The starting design is a 91-residue minibinder aimed at an F-box protein from Pyrus. Every structure and binding effect described here is predicted by computation and has not been measured in a lab.

Target sequence: MSSGVFILLWSRPTTPLESPIKWRMPPSGRLKINFNGAWCRDSQVGGLGVVVRDDKGFFVAATCMNFQDILSPLQAEAMAARACSSWADSRGFRNFFLEGDSLQIEMALRDASTNTSSIGQLVEDTKSILGAITKELCTHVRGQANTVAHRLARFSLNVGSQCEWSDQPPSFIIDLLIEDTM

Starting binder: MEKKIFKKLIKSFLEFLKKIAKKTKNSKEAPRIKRLLQILKRVIDSAGSSDDETDEKYIRILQYLFLFLKQIQEEKDKDKSETKKKKKKKK

Predicted starting complex, target first:
Amino acid sequence: MSSGVFILLWSRPTTPLESPIKWRMPPSGRLKINFNGAWCRDSQVGGLGVVVRDDKGFFVAATCMNFQDILSPLQAEAMAARACSSWADSRGFRNFFLEGDSLQIEMALRDASTNTSSIGQLVEDTKSILGAITKELCTHVRGQANTVAHRLARFSLNVGSQCEWSDQPPSFIIDLLIEDTM
Amino acid sequence: MEKKIFKKLIKSFLEFLKKIAKKTKNSKEAPRIKRLLQILKRVIDSAGSSDDETDEKYIRILQYLFLFLKQIQEEKDKDKSETKKKKKKKK
């Protein structure tokens, strides 16, 4: 007798479907890192926004930085992934969940084969860094579940140097932090 | 539990933000204050109608609201100070 027959099922879809429309906090004891890469074609500047939140959804840290001479959106996203991973390592974050909203980058990071494309070095560096500091693979989410990181990445395109926040978030993301807590 | 208290505090924040929104219609913070008002209305409406959320969730919302108000006030104070110092536009 299969006890799972009625259970589940059968009441509602468990796969989201439709992509997660809402940010969800990580399991107890863990951190979740959201990142986003931005790119400005006219200035050839790429940007990174990163936010770290704990298992109660509260702000832990964030950073913004930008990169010069970026030639494509895919390159910007790959640079952002590597820089996010390096920053997380430098801050001593371990065993966290990582989310981004670039499906191409998520697929590249999950591919076990060595990436030989134009972004291959960025992808392989990122795999090496993440493999040493977390068991979790980078997960793709929709932009609606990544809004804090997206706003930070857009902000980063205009900063003069790397910004970092610990303990208190910058005011320009607080409305989104509240919305994600709801 | 304390959900009546949290709802009351959030309503007080909402009324305070409405007053600030009237005084800052033309400021760069106005769009963000307006968005925050919309979020708080949803928090109040949902707190009374479905499964109760934990006290920790409401405490966190209130902490963020206090941080927002504090930072907005500090930015206004800095803007006034910098405006008074601005005399030349040369580099």

The binder lays two helices against the target's C-terminal region. On helix 2, Leu36 and Ile39 rest against the target's Asp175, while Arg35 and Arg42 form salt bridges with its acidic Asp175/Glu179 patch. Helix 3 covers the target's hydrophobic Ile174, Leu177 and Ile178 and reaches the loops carrying Lys56, Phe58 and Ser171. Each variant is made from the best design so far, the baseline, and compared with it.

## Variant 1: I39H

I39H underperforms the starting design in silico by a wide margin. On helix 2, Ile39 touches the target's Asp175 and Met182, but histidine keeps only Met182. The binder's Arg35 and Leu36 also lose Asp175, although Arg32 gains a salt bridge to it. A flat, polar ring probably fits this spot less well than a branched hydrocarbon.

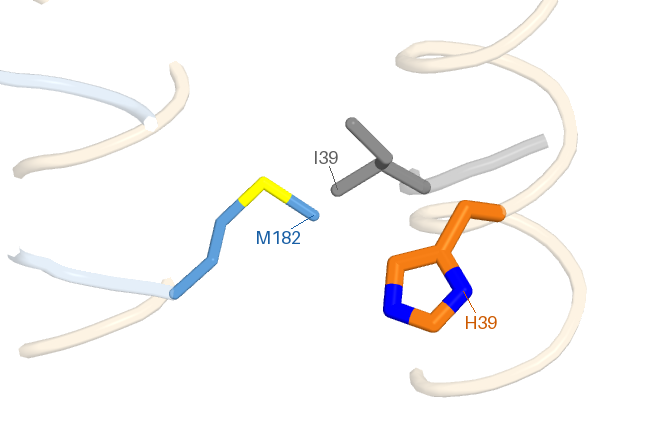
I39H beside the target's Met182, with the old side chain in gray, the new one in orange and target residues in blue. Here and below, any dashes link polar atoms that lie close in one sampled model; the text counts only contacts that most of the models share.

## Variant 2: R32L and K89M

With R32L and K89M together, the design ranks higher and becomes the baseline. On helix 2, Arg32 lies against the target's Phe172, whereas leucine settles against Asp175. Position 89, in the binder's tail, makes no lasting contact as either residue. That makes Leu32 the likelier contributor, but the two changes are not tested separately.

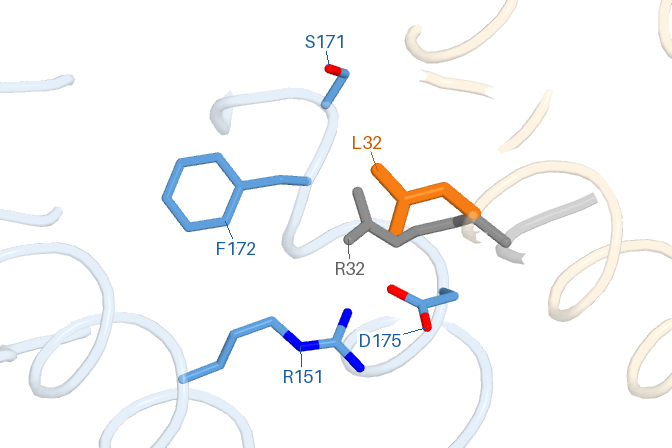
R32L with the target's Arg151, Ser171, Phe172 and Asp175.

## Variant 3: I61Y

The modelled interaction gets stronger with I61Y, which is carried forward. Ile61, on helix 3, touches the target's Ile178 and Thr181. Tyrosine keeps Ile178 and hydrogen-bonds to Thr181, and the binder's Lys57 gains a hydrogen bond to that threonine's backbone. A ring with a hydroxyl tip plausibly suits a surface where nonpolar and polar groups meet.

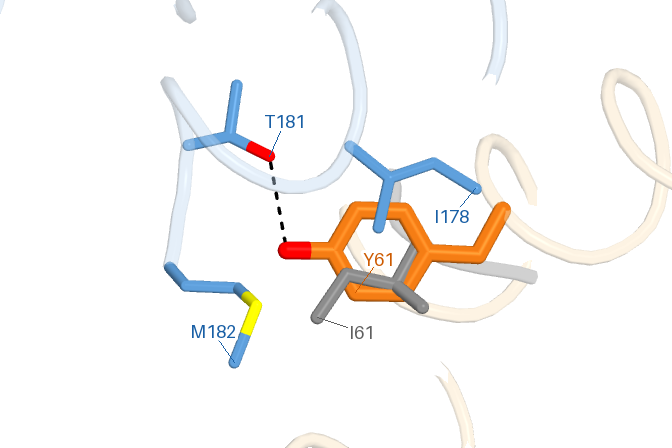
I61Y with the target's Ile178, Thr181 and Met182.

## Variant 4: I39H

On the updated baseline, I39H has a strongly negative predicted effect. Ile39 now sits against the target's Asp175, Ile178 and Glu179. With histidine, the binder cannot be placed reliably, so there are no new contacts to interpret.

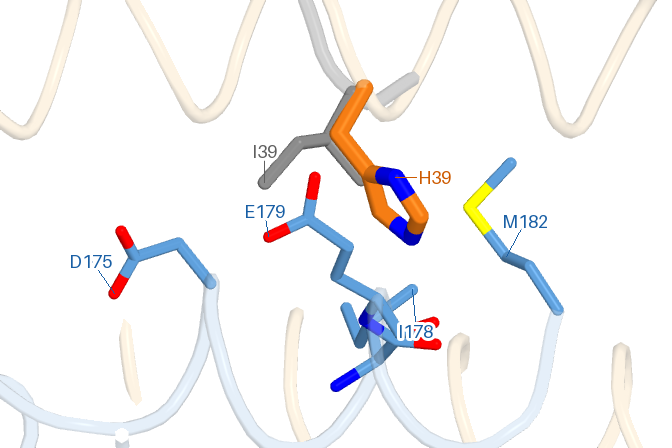
I39H overlaid on the earlier design's pose, with the target's Asp175, Ile178, Glu179 and Met182.

## Variant 5: E56L

E56L ranks lower than the baseline. The binder's Glu56, on helix 3, forms a salt bridge with the target's Lys56 and touches its Phe58. Leucine cannot pair with a charge and only grazes Phe58. The binder repositions and its Glu53 takes over the salt bridge, but Lys57 loses its hydrogen bond to the target's Thr181, so the compensation seems incomplete.

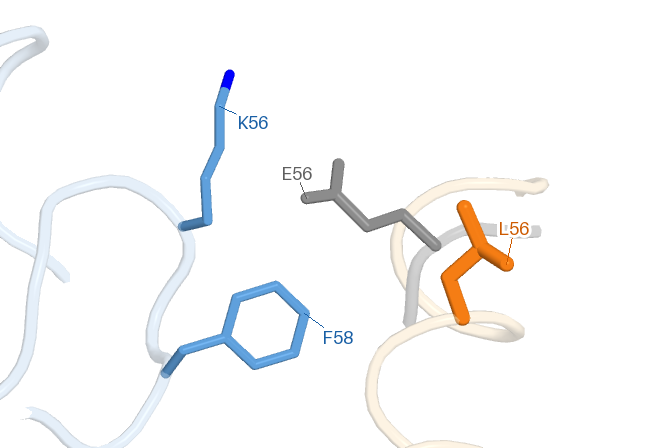
E56L with the target's Lys56 and Phe58.

## Variant 6: K90L

K90L leaves the ranking essentially unchanged and is not kept. Neither lysine nor leucine at this tail position has a consistent partner on the target.

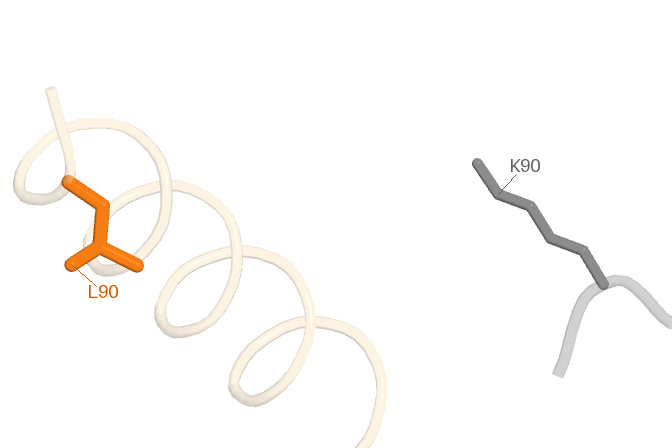
K90L, with no target residue near enough to show.

## Variant 7: L32M and L65V

The combination of L32M and L65V underperforms in silico. Leu32 touches the target's Phe172 in this baseline, and methionine keeps that contact while adding Asp175. On helix 3, Leu65 rests on the target's Ile178, which the shorter valine hardly reaches. Looser packing there may be the cost, though this variant cannot apportion it.

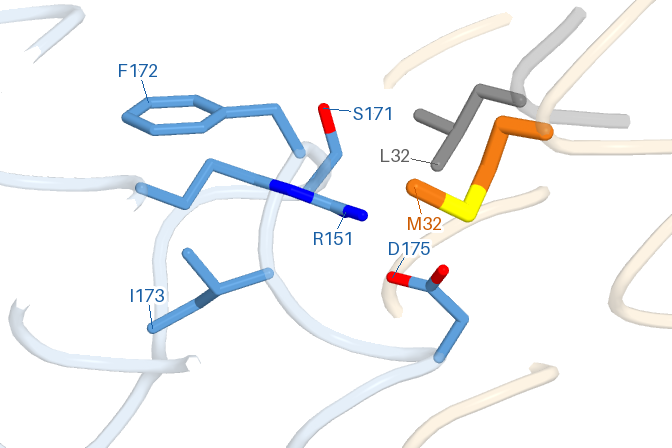
L32M with the target's Arg151, Ser171, Phe172, Ile173 and Asp175.

## Variant 8: F68M and Q71H

F68M plus Q71H, both on helix 3, makes the modelled interaction much weaker. Phe68 covers the target's Ser171 and Ile174, while methionine keeps only Ile174. Gln71 hydrogen-bonds to the backbone of the target's Pro169 and Ser171. Histidine still bonds to Ser171 but loses Pro169 and a contact with Pro170. Either change, or both, could loosen the hold on this loop.

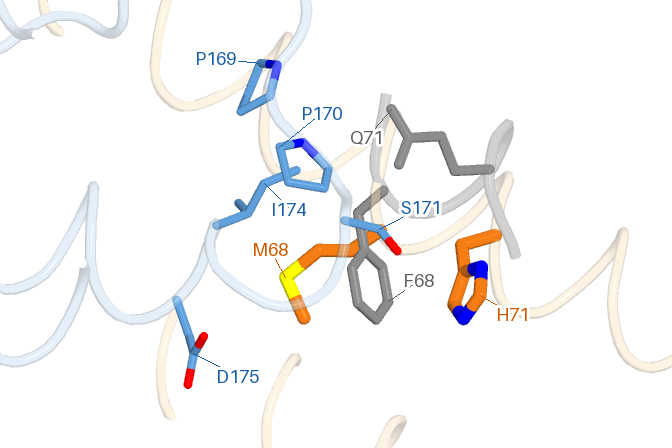
Q71H and F68M with the target's Pro169, Pro170, Ser171, Ile174 and Asp175.

## Variant 9: K57F

K57F ranks far lower. Lys57, on helix 3, hydrogen-bonds to the backbone of the target's Thr181, which a phenylalanine side chain cannot do. The ring lies against the target's Phe58 instead, the binder moves, and its Glu56 loses the salt bridge to the target's Lys56. New contacts from the binder's Tyr58 and Tyr61 apparently do not offset these polar losses.

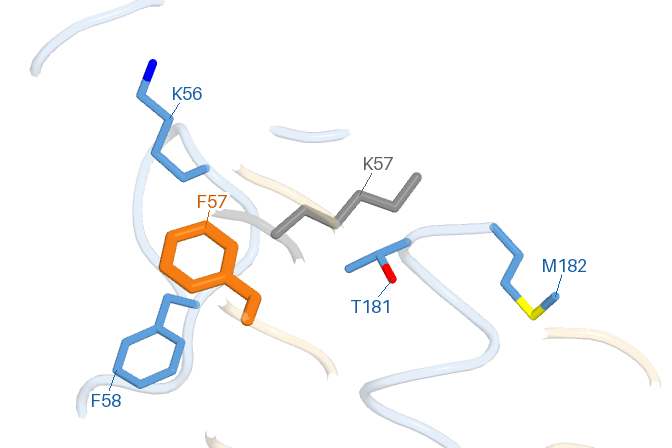
K57F with the target's Lys56, Phe58, Thr181 and Met182.

## Variant 10: E56F

The predicted effect of E56F is strongly negative. Phenylalanine gives up the glutamate's salt bridge to the target's Lys56 and finds no stable partner, even with the target's Phe58 nearby. Taken with E56L, this suggests that charge serves this position better than hydrophobic bulk in this pose.

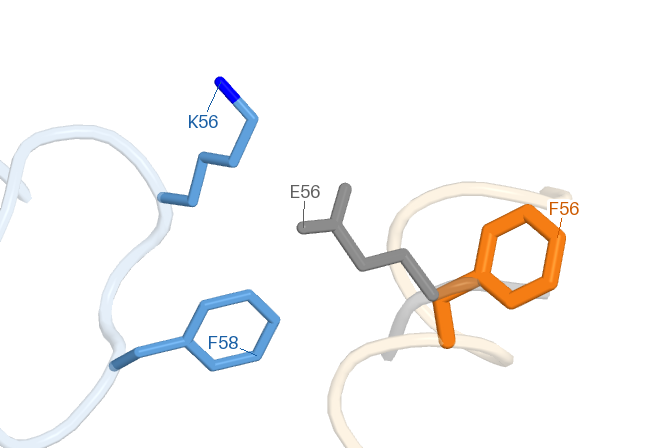
E56F with the target's Lys56 and Phe58.

## Variant 11: R60Q

R60Q outperforms the baseline in silico and replaces it. Arg60, on helix 3, leans on the target's Phe58, whereas glutamine has no persistent contact. The binder settles differently, with Glu53 taking over from Glu56 as the salt-bridge partner of the target's Lys56 and also touching Phe58. Removing a long, positive side chain may permit a better overall fit. Glu53 alone is unlikely to explain the gain, since it forms the same bridge with E56L.

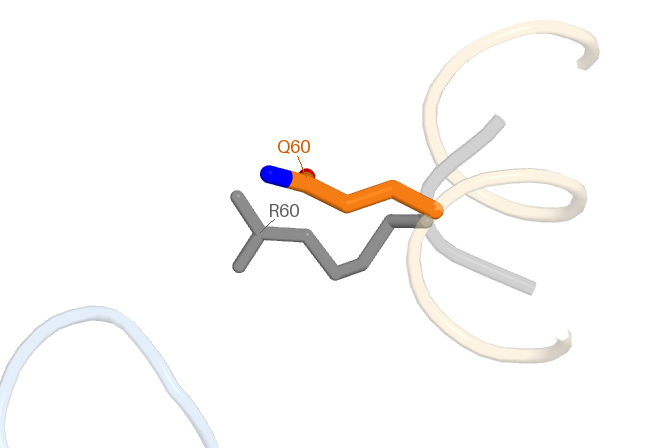
R60Q, with no target residue within drawing range.

## Variant 12: I39H

In the repositioned binder, I39H again ranks far lower. Ile39 lies against the target's Asp175 and Ile178, and the histidine version yields no trustworthy binding arrangement. The preference for isoleucine seems to survive the move.

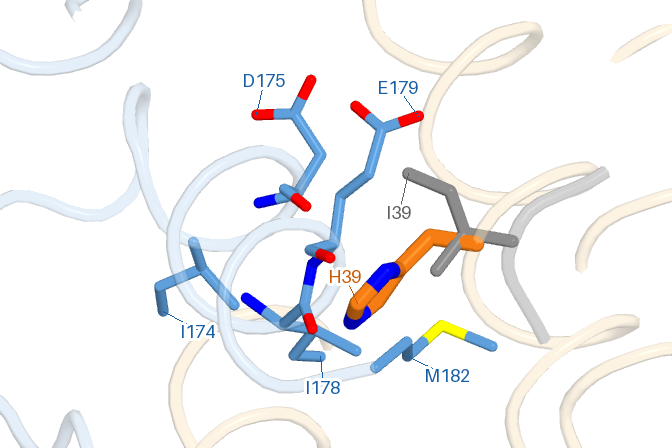
I39H overlaid on the earlier design's pose, with the target's Ile174, Asp175, Ile178, Glu179 and Met182.

## Variant 13: K90L

Repeating K90L gives a roughly neutral predicted effect, and Lys90 stays. As before, neither residue engages the target.

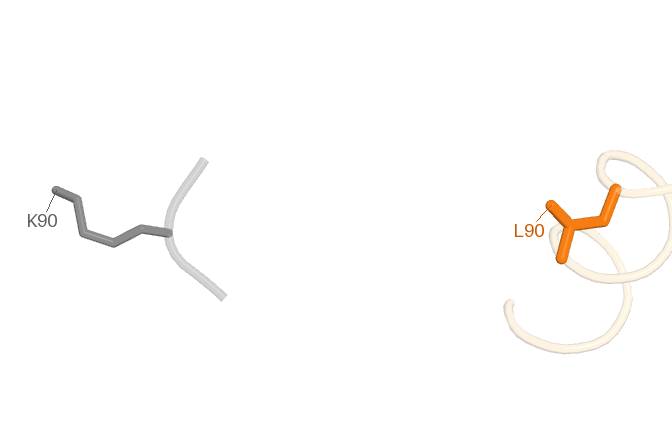
K90L, with no target residue close enough to appear.

## Variant 14: Q63V

With Q63V, the modelled interaction gets weaker. Neither residue at this helix 3 position holds a regular target contact, so direct contacts do not explain the result. Elsewhere, the binder's Leu32 and Leu36 lose the target's Asp175, and helix 2 picks up the target's Ile7 and Trp10. Valine's low helix propensity could be acting indirectly.

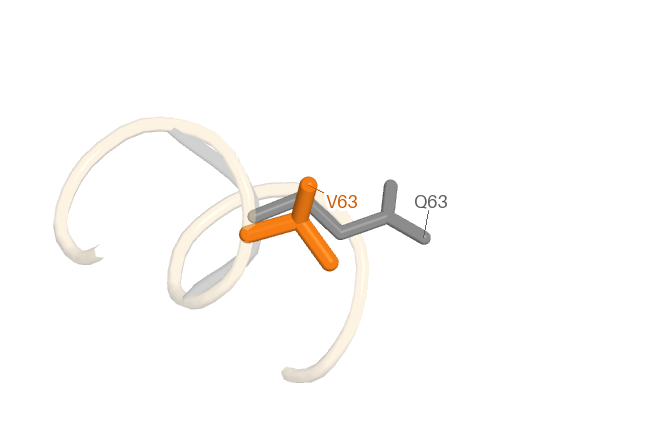
Q63V, with no target residue in range to draw.

## Variant 15: L65V

L65V alone underperforms heavily in silico. Leu65 now rests against the target's Ser171 and Ile174, while valine merely brushes Ile178. The binder changes position, and its Tyr58 loses both the target's Ile178 and a hydrogen bond to Thr181. Leucine's extra reach probably helps seat helix 3, which fits the earlier result with L32M and L65V.

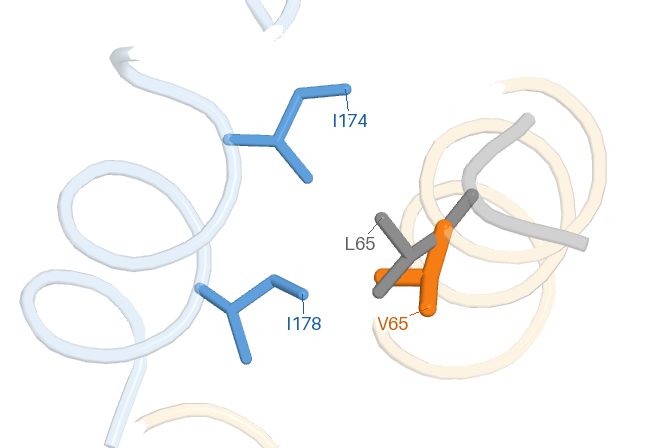
L65V with the target's Ile174 and Ile178.

## Variant 16: I39H and L67I

Pairing I39H with L67I has a large negative predicted effect. In the baseline, Ile39 touches the target's Asp175 and Ile178, and Leu67 on helix 3 has no firm contact. The variant's placement is too uncertain to read. I39H causes a large drop by itself on this baseline, so little can be inferred about L67I.

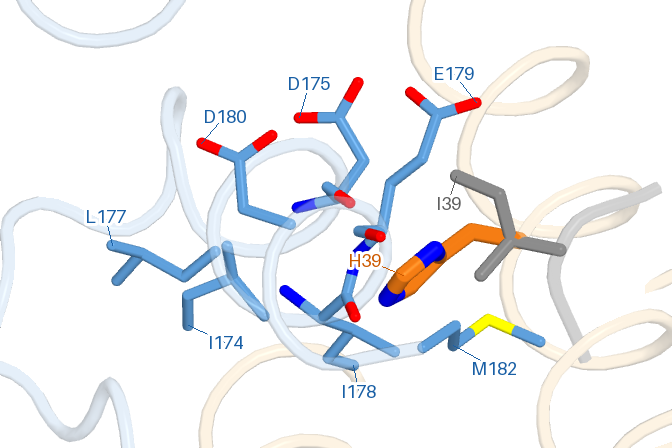
I39H overlaid on the earlier design's pose, with the target's Ile174, Asp175, Leu177, Ile178, Glu179, Asp180 and Met182.

## What this target wants

The best design carries R32L, R60Q, I61Y and K89M. It ranks far higher than the start, and its interface is predicted with confidence.

Final binder: MEKKIFKKLIKSFLEFLKKIAKKTKNSKEAPLIKRLLQILKRVIDSAGSSDDETDEKYIQYLQYLFLFLKQIQEEKDKDKSETKKKKKMKK

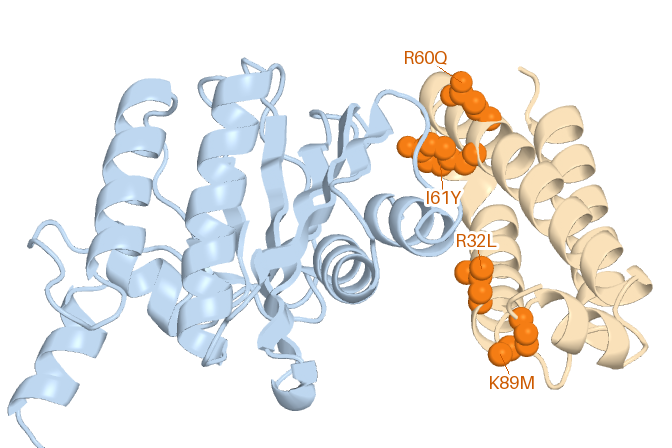
The final complex, with the target in pale blue, the binder in pale orange and the side chains that differ from the start as orange spheres.

On helix 2, the predictions favor aliphatic side chains flanked by positive charges. Leu32, Leu36 and Ile39 gather around the target's Asp175, with Ile39 also reaching Ile178. Arg35 and Arg42 pair with the acidic patch, though neither is varied and Arg35 sits near the target's like-charged Arg151.

On helix 3, they favor large aromatic and aliphatic residues. Tyr61 now hydrogen-bonds to the backbone of the target's Phe59 and touches Phe59, Pro169, Ile174, Leu177 and Ile178. The binder's Tyr58 bonds to the target's Thr181, while Tyr64, Leu65 and Phe68 cover contact points from Gln168 to Ile174. Near the target's Lys56 and Phe58, the favored binder surface is polar, with Glu53 supplying the salt bridge and glutamine preferred over arginine at 60.

The predictions argue against histidine at binder position 39, valine at 63 or 65, the hydrophobic replacements tried at 56 and 57, and F68M combined with Q71H. Leucine at tail position 90 offers no predicted gain.